# Side-chain substitutions in a minibinder against a phycobilisome protein

The target was a phycobilisome protein from Cyanobacteriota.

Target sequence: MHPKLETLFEEAENRYLKPEELTVLSQYVESLPERLEVYRQIRDREIDIMQTVADRLTAQFPQESKDTLERSIKNALLMLRYCAMAMLLNDEAFVKERLLGWLAQSIQTYKTQPIDSALYKLLNQQLAQSLTAKQINLLKPALVLAQTSLLKLEGASEPKS

Starting binder sequence: SILRDIYKDLDDDFGDDDDDDDDDDDIEDIVYEEVEEAAEKIFVQIFKRIKRVLRRQFGRGRRRREEIDKIERLLLKIMRLFKKLFRR

Co-folded model of the target and the binder:
Amino acid sequence: MHPKLETLFEEAENRYLKPEELTVLSQYVESLPERLEVYRQIRDREIDIMQTVADRLTAQFPQESKDTLERSIKNALLMLRYCAMAMLLNDEAFVKERLLGWLAQSIQTYKTQPIDSALYKLLNQQLAQSLTAKQINLLKPALVLAQTSLLKLEGASEPKS
Amino acid sequence: SILRDIYKDLDDDFGDDDDDDDDDDDIEDIVYEEVEEAAEKIFVQIFKRIKRVLRRQFGRGRRRREEIDKIERLLLKIMRLFKKLFRR
Repeated sequence: MHPKLETLFEEAENRYLKPEELTVLSQYVESLPERLEVYRQIRDREIDIMQTVADRLTAQFPQESKDTLERSIKNALLMLRYCAMAMLLNDEAFVKERLLGWLAQSIQTYKTQPIDSALYKLLNQQLAQSLTAKQINLLKPALVLAQTSLLKLEGASEPKS
Repeated sequence: SILRDIYKDLDDDFGDDDDDDDDDDDIEDIVYEEVEEAAEKIFVQIFKRIKRVLRRQFGRGRRRREEIDKIERLLLKIMRLFKKLFRR
């Protein structure tokens, strides 16, 4: 849960919330219809988005093994799903604690940073073509957090130079 | 295709051990079902907590009660939209 909401819930156990605190709650509740629509579009368009991304990634890395590309695309598909959930919940910890915990072993084992960097760019391009700018802005915080965190994990074992 | 192989592999990672049921569902539906179950549980928890907050803030003055009632009615509409969206 977003830390600001968690703090608000804790304070509400002991006192009446201030008008600005009720506004924070109201703004979150008011954001949910658009968040639900973004989630629906990602879910309904996932296959088309990922098929285009997979085709373009394969064309960009024709010498890479099928297994290597499949692992990166699978991880990106899971990332997209968790980012959509984090966006819906307005809770970036959902990405940090659940997605990264689940994928950490796979990412550290195979270390495909050039492929993953290209993949995330292709994915971002397809999302921008599938969603409005307003909808992208709702998804972007989770997406940026996930992509930068995953690339950082891949780079953590690089040799110094 | 690579994408079909990925969806099959995700089904194996998250699916039941019972092989008799695997071929009835679309592979992407199975994997989304697990993610949706997690999100549904978390959203229900958030919904319950917001509802609890609204109830603790309720009962002081007409203007405040009207404000809280408005938020609660919107939350109930959102819960109905959520349930409708995630049913097939």

All structures and changes in binding described here were predicted by computation, and none was measured experimentally.

## The contacts of the third and fourth helices

Changing binder valine 53 to leucine and isoleucine 68 to leucine raised predicted affinity. Val53 had rested against target Phe9 and Ala12, and the longer leucine also reached Leu17 and Leu25. Position 68, previously without a lasting contact, now met target Leu22. Both substitutions plausibly covered more of one hydrophobic patch, and this variant became the working design.

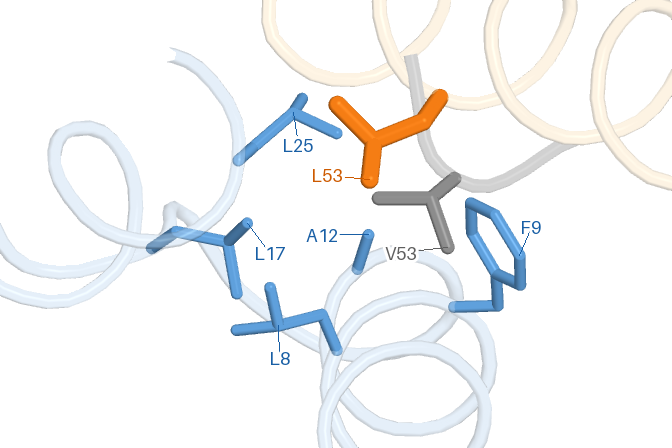
Valine 53 to leucine near target Phe9, Ala12, Leu17 and Leu25, with the old side chain gray, the new one orange and target residues blue. Only one of the repeated predictions is pictured each time, with dashes for its possible hydrogen bonds; some don't hold up in repeat predictions, and the text doesn't count them.

With valine 35 to serine, arginine 49 to tyrosine, isoleucine 50 to valine and glutamate 67 to valine, predicted binding was far weaker. The variant could not be placed reliably, so its contacts were unknown. It may have missed the salt bridge from Arg49 to target Glu6, or the nonpolar contacts of Val35 with Met85 and Ile50 with Phe9 and Leu25.

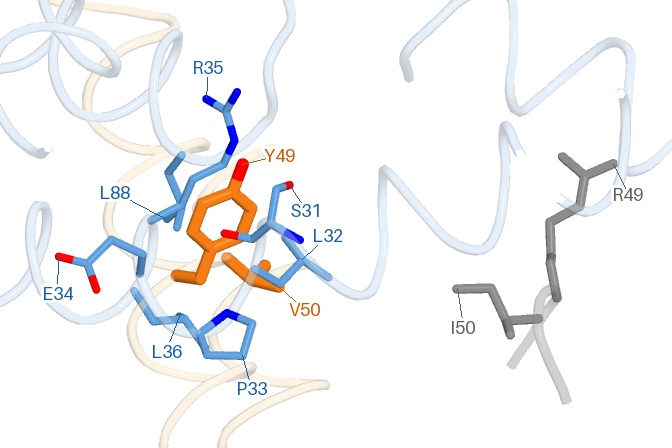
Arginine 49 to tyrosine and isoleucine 50 to valine, overlaid on the earlier pose, with target Leu32, Pro33, Leu36 and Leu88.

The next variant combined leucine 10 to tryptophan, valine 31 to methionine, phenylalanine 43 to alanine and leucine 85 to glutamate, and was predicted to bind better. Leu85 had lain against target Arg40 and Arg43, and glutamate formed salt bridges with both, a plausible source of the gain. Trp10 kept target Lys74 and exchanged Leu78 for Leu77, while Met31 and Ala43 only grazed the target. Binder Phe47 and Phe82 picked up target Leu32 and Leu88, respectively, which Phe43 had covered. All four substitutions were carried forward.

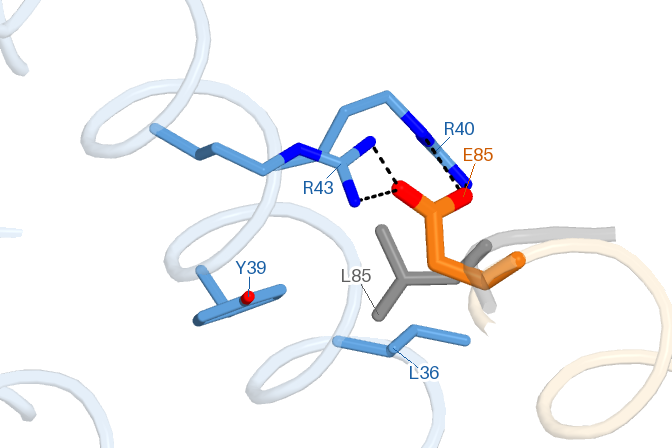
Leucine 85 to glutamate beside target Leu36, Tyr39, Arg40 and Arg43.

Predicted affinity fell with alanine 38 to serine, isoleucine 50 to methionine and isoleucine 78 to phenylalanine. Ser38 remained peripheral, Met50 lost target Leu25, and Phe78 traded target Val29 and Pro33 for Leu36 and Leu88. The binder shifted, suggesting that the new shapes fitted this surface less well despite being mostly hydrophobic.

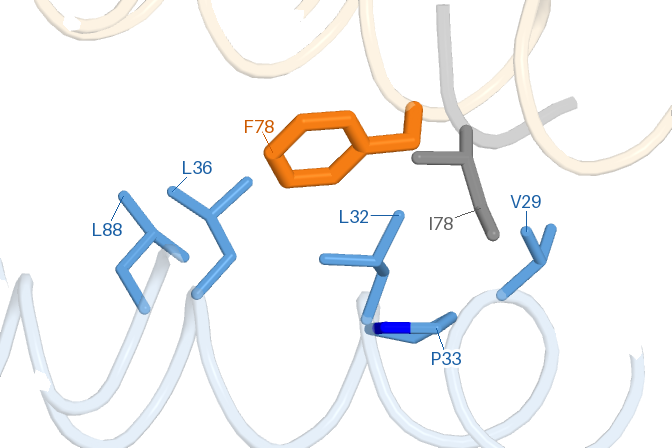
Isoleucine 78 to phenylalanine among target Val29, Leu32, Pro33, Leu36 and Leu88.

Valine 35 to leucine, leucine 68 to phenylalanine, isoleucine 71 to lysine and phenylalanine 82 to proline together made the modelled interaction much weaker. No dependable complex emerged. All four original residues had touched the target, Val35 at Tyr82 and Phe94, and proline, which lacks a backbone hydrogen-bond donor, may also have distorted the fourth helix.

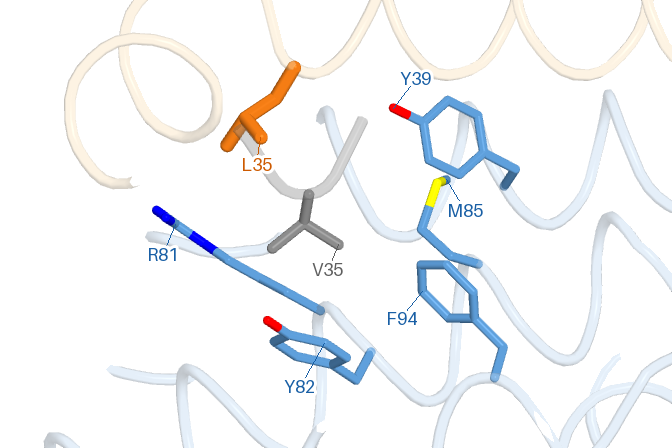
Valine 35 to leucine, overlaid on the earlier pose, near target Tyr82, Met85 and Phe94.

Alanine 39 to phenylalanine with isoleucine 46 to leucine left predicted affinity essentially unchanged. Phe39 added target Tyr39, Leu88 and Leu89 to the alanine's partners, Met85 and Phe94, while Leu46 added Met1 and Phe9 to Tyr28. Losses elsewhere, including the hydrogen bond from binder Glu36 to target Tyr39, may have offset these gains. Neither substitution was retained.

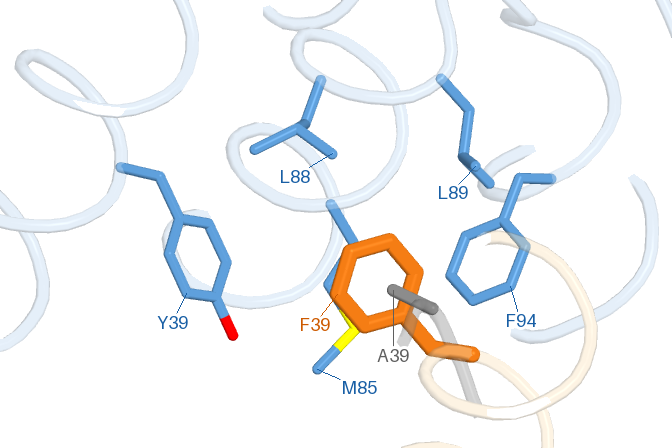
Alanine 39 to phenylalanine among target Tyr39, Met85, Leu88, Leu89 and Phe94.

## The charged margins and the centre of the interface

A variant carrying isoleucine 6 to glutamate, phenylalanine 82 to tryptophan and glutamate 85 to tryptophan was predicted to bind worse. Ile6, in the first helix, had nestled against target Glu70, Ile73 and Lys74, whereas glutamate merely brought a like charge near Glu70. Trp82 added target Tyr39, but Trp85 gave up both arginine salt bridges. Poorer charge matching was a likely cause.

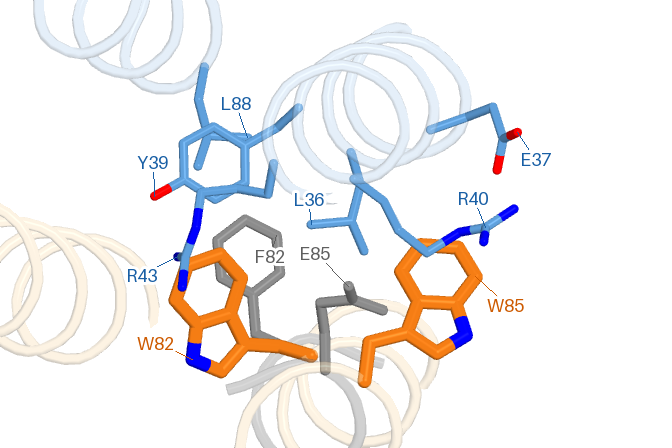
Glutamate 85 to tryptophan and phenylalanine 82 to tryptophan near target Leu36, Tyr39, Arg40 and Arg43.

Predicted affinity dropped sharply on changing valine 35 to glycine, glutamate 36 to aspartate, glycine 59 to methionine and leucine 74 to tyrosine. Gly35 lost target Tyr82 and Phe94, and the shorter Asp36 lost the hydrogen bond to Tyr39. Met59 found no stable partner, while Tyr74 kept target Val29 and Glu30. The binder moved and its Ala39 and Ile42 also lost contacts, suggesting that the third helix had come loose at the centre of the site.

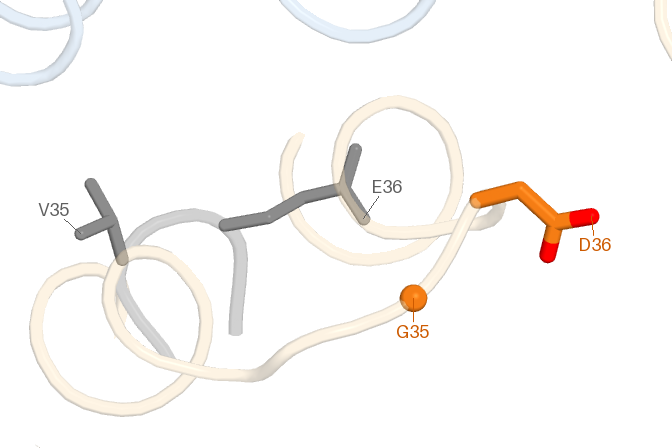
Valine 35 to glycine and glutamate 36 to aspartate, with the old binder overlaid on the new pose and no target residue near enough to draw.

The modelled interaction weakened with aspartate 9 to glutamate and phenylalanine 82 to glutamate. Position 9 stayed near the like-charged target Glu70. Glu82 kept target Leu36 and gained a salt bridge to Arg40, but lost Leu88, and the binder shifted. The new charge pair apparently did not compensate for the disturbed packing.

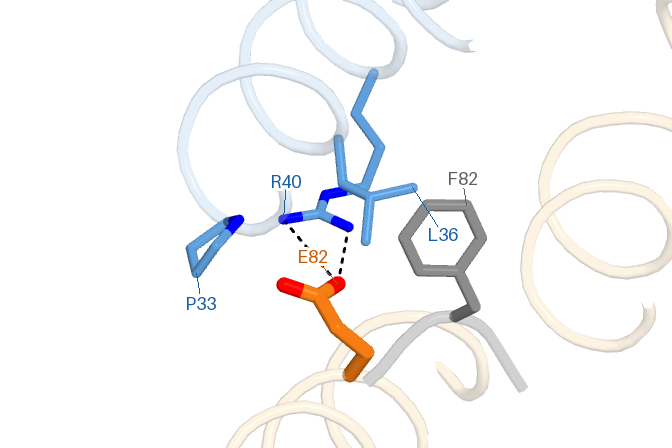
Phenylalanine 82 to glutamate, with the old binder overlaid on the new pose, near target Pro33, Leu36 and Arg40.

For valine 35 to glutamate, arginine 49 to leucine and glutamate 67 to phenylalanine, predicted binding was much weaker. The binder's position was too uncertain to assign contacts. Arg49 had touched target Phe9 and Glu67 had only skimmed Leu22, but a charge in Val35's hydrophobic niche could have been costly.

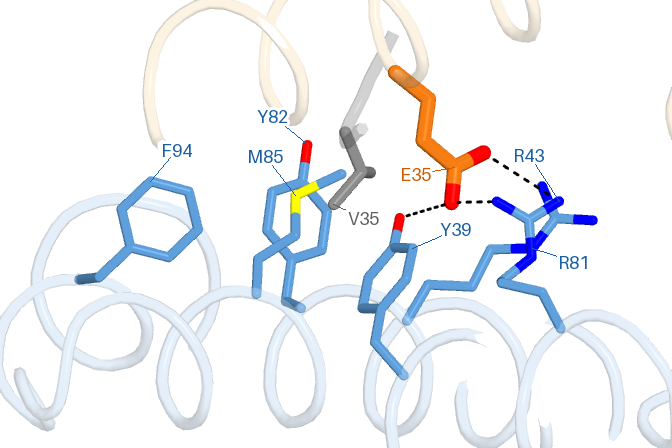
Valine 35 to glutamate with target Tyr39, Arg81, Tyr82, Met85 and Phe94.

Aspartate 24 to asparagine, aspartate 26 to isoleucine and glutamate 36 to phenylalanine increased predicted affinity. Positions 24 and 26, in the second helix, made no persistent target contact before or after. Glu36 had offered a hydrogen bond to target Tyr39; Phe36 bonded to that residue through its backbone and laid its ring against Tyr39, Arg43 and Arg81. Binder Tyr32 gained hydrogen bonds to target Glu46 and Arg81, although Glu85 lost its bridge to Arg43. Aromatic rings pair well with tyrosine and arginine, making Phe36 a likely contributor, though removing three negative charges may also have mattered. This became the working design.

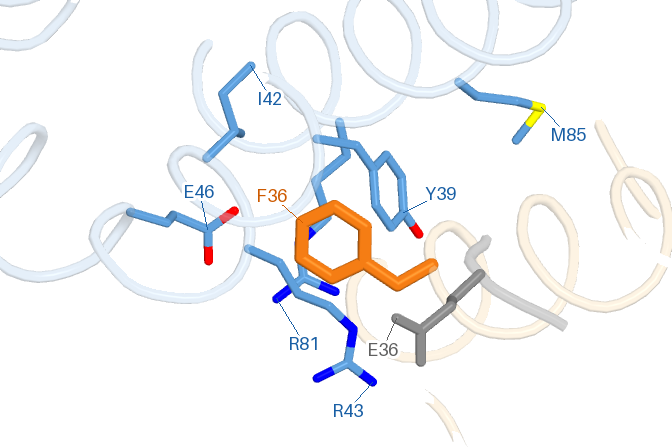
Glutamate 36 to phenylalanine among target Tyr39, Arg43, Glu46 and Arg81.

## The outer contacts and the Phe9 patch

Predicted binding was about the same with leucine 3 to glutamine, arginine 49 to lysine, leucine 68 to isoleucine and glutamate 85 to aspartate. Gln3 lost target Ile47, Met50 and Gln51, and Lys49 lost the Glu6 salt bridge while keeping Phe9 and adding Met1. Ile68 still met target Leu22, and Asp85 formed a salt bridge with Arg40. The lost contacts were perhaps dispensable or compensated, and the working design stayed as it was.

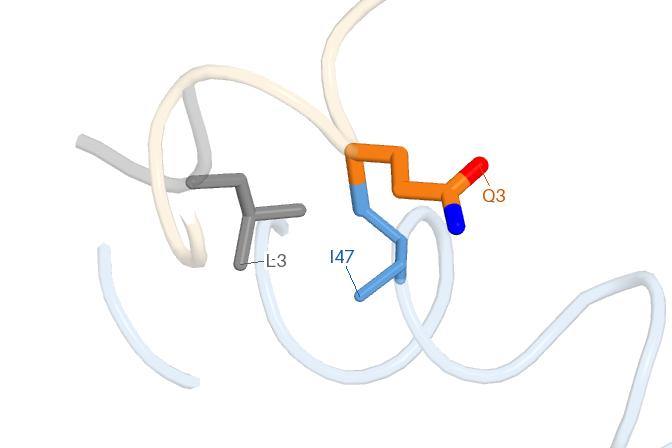
Leucine 3 to glutamine near target Ile47, with the old binder overlaid on the new pose.

Arginine 64 to lysine with phenylalanine 82 to glutamate greatly decreased predicted affinity. Arg64 had lain against target Tyr16 and hydrogen-bonded to the Leu17 backbone. Lysine did neither, suggesting that arginine's flat, hydrogen-bonding tip mattered beyond its charge. Glu82 again bridged to target Arg40, and binder Tyr32 lost Glu46 and Leu77, so the cost could not be assigned to one position.

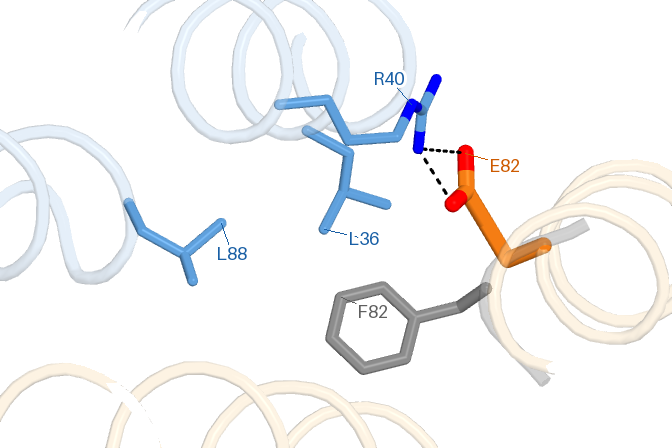
Phenylalanine 82 to glutamate near target Leu36, Arg40 and Leu88.

The combination of valine 35 to glycine, glutamine 45 to lysine and isoleucine 46 to leucine was predicted to bind worse. Val35 had sat against target Arg81, Tyr82 and Met85, whereas glycine made only faint contacts, and binder Tyr32 again lost Glu46 and Leu77. Position 45 stayed clear of the target, and Leu46 exchanged target Leu89 for Phe9 and Tyr28. Since Leu46 had been tolerated in an earlier variant, the glycine was the likelier cause.

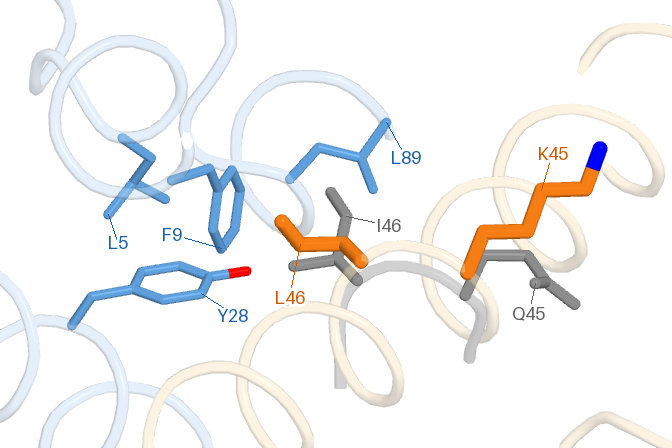
Isoleucine 46 to leucine and glutamine 45 to lysine, with target Leu5, Phe9, Tyr28 and Leu89.

With isoleucine 27 to threonine, isoleucine 50 to leucine, arginine 56 to phenylalanine and arginine 60 to aspartate, the modelled interaction became far weaker. Leu50 kept target Phe9 but traded Leu25 and Tyr28 for Val29, and binder Phe47 lost Leu32. The other three positions had little or no target contact in either design, so the contacts only partly explained so large a loss.

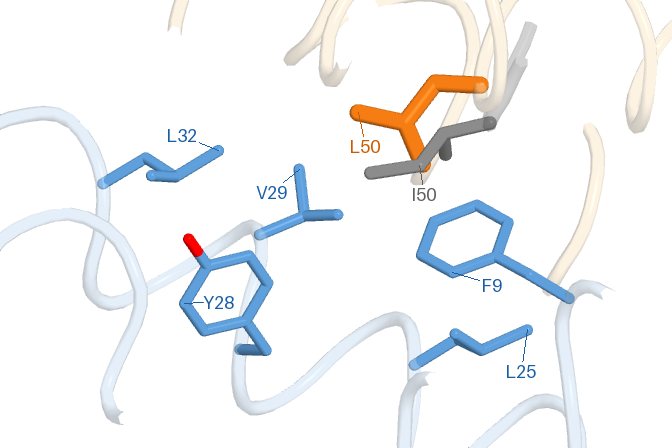
Isoleucine 50 to leucine among target Phe9, Leu25, Tyr28, Val29 and Leu32.

## What the target asks of a binder

The best design was the variant that introduced Phe36. It carried Trp10, Asn24, Ile26, Met31, Phe36, Ala43, Leu53, Leu68 and Glu85, had a confidently modelled interface, and was predicted to bind far better than the starting design.

Final binder sequence: SILRDIYKDWDDDFGDDDDDDDDNDIIEDIMYEEVFEAAEKIAVQIFKRIKRLLRRQFGRGRRRREELDKIERLLLKIMRLFKKEFRR

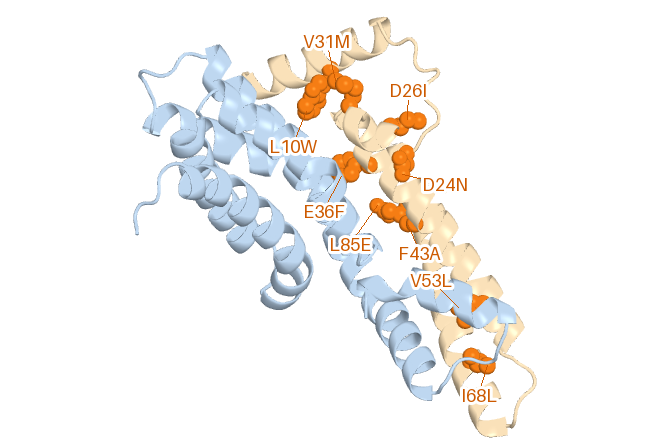
The final complex, with the target pale blue, the binder pale orange and side chains that differ from the start as orange spheres.

Because substitutions always came in groups, preferences at single positions remained inferences. The predictions favored aliphatic binder residues, Ile50, Leu53 and Leu68, on the target patch formed by Phe9, Leu17, Leu22 and Leu25, with binder Gln57 and Arg64 hydrogen-bonding to the adjacent loop backbone. At the centre they favored the compact, nonpolar Val35 against target Tyr82 and Met85, flanked by aromatic binder Tyr32 and Phe36 near target Arg81. Binder Ile6, Ile78 and Phe82 supplied further hydrophobic contacts, and an acid at binder position 85 suited target Arg40.

Every variant that replaced binder Val35, Ile50 or Phe82 was predicted to bind worse, even when the replacement was chemically similar. The predictions also argued against lysine at binder position 64 and a further acid facing target Glu70, and extra contacts or salt bridges did not by themselves ensure stronger predicted binding.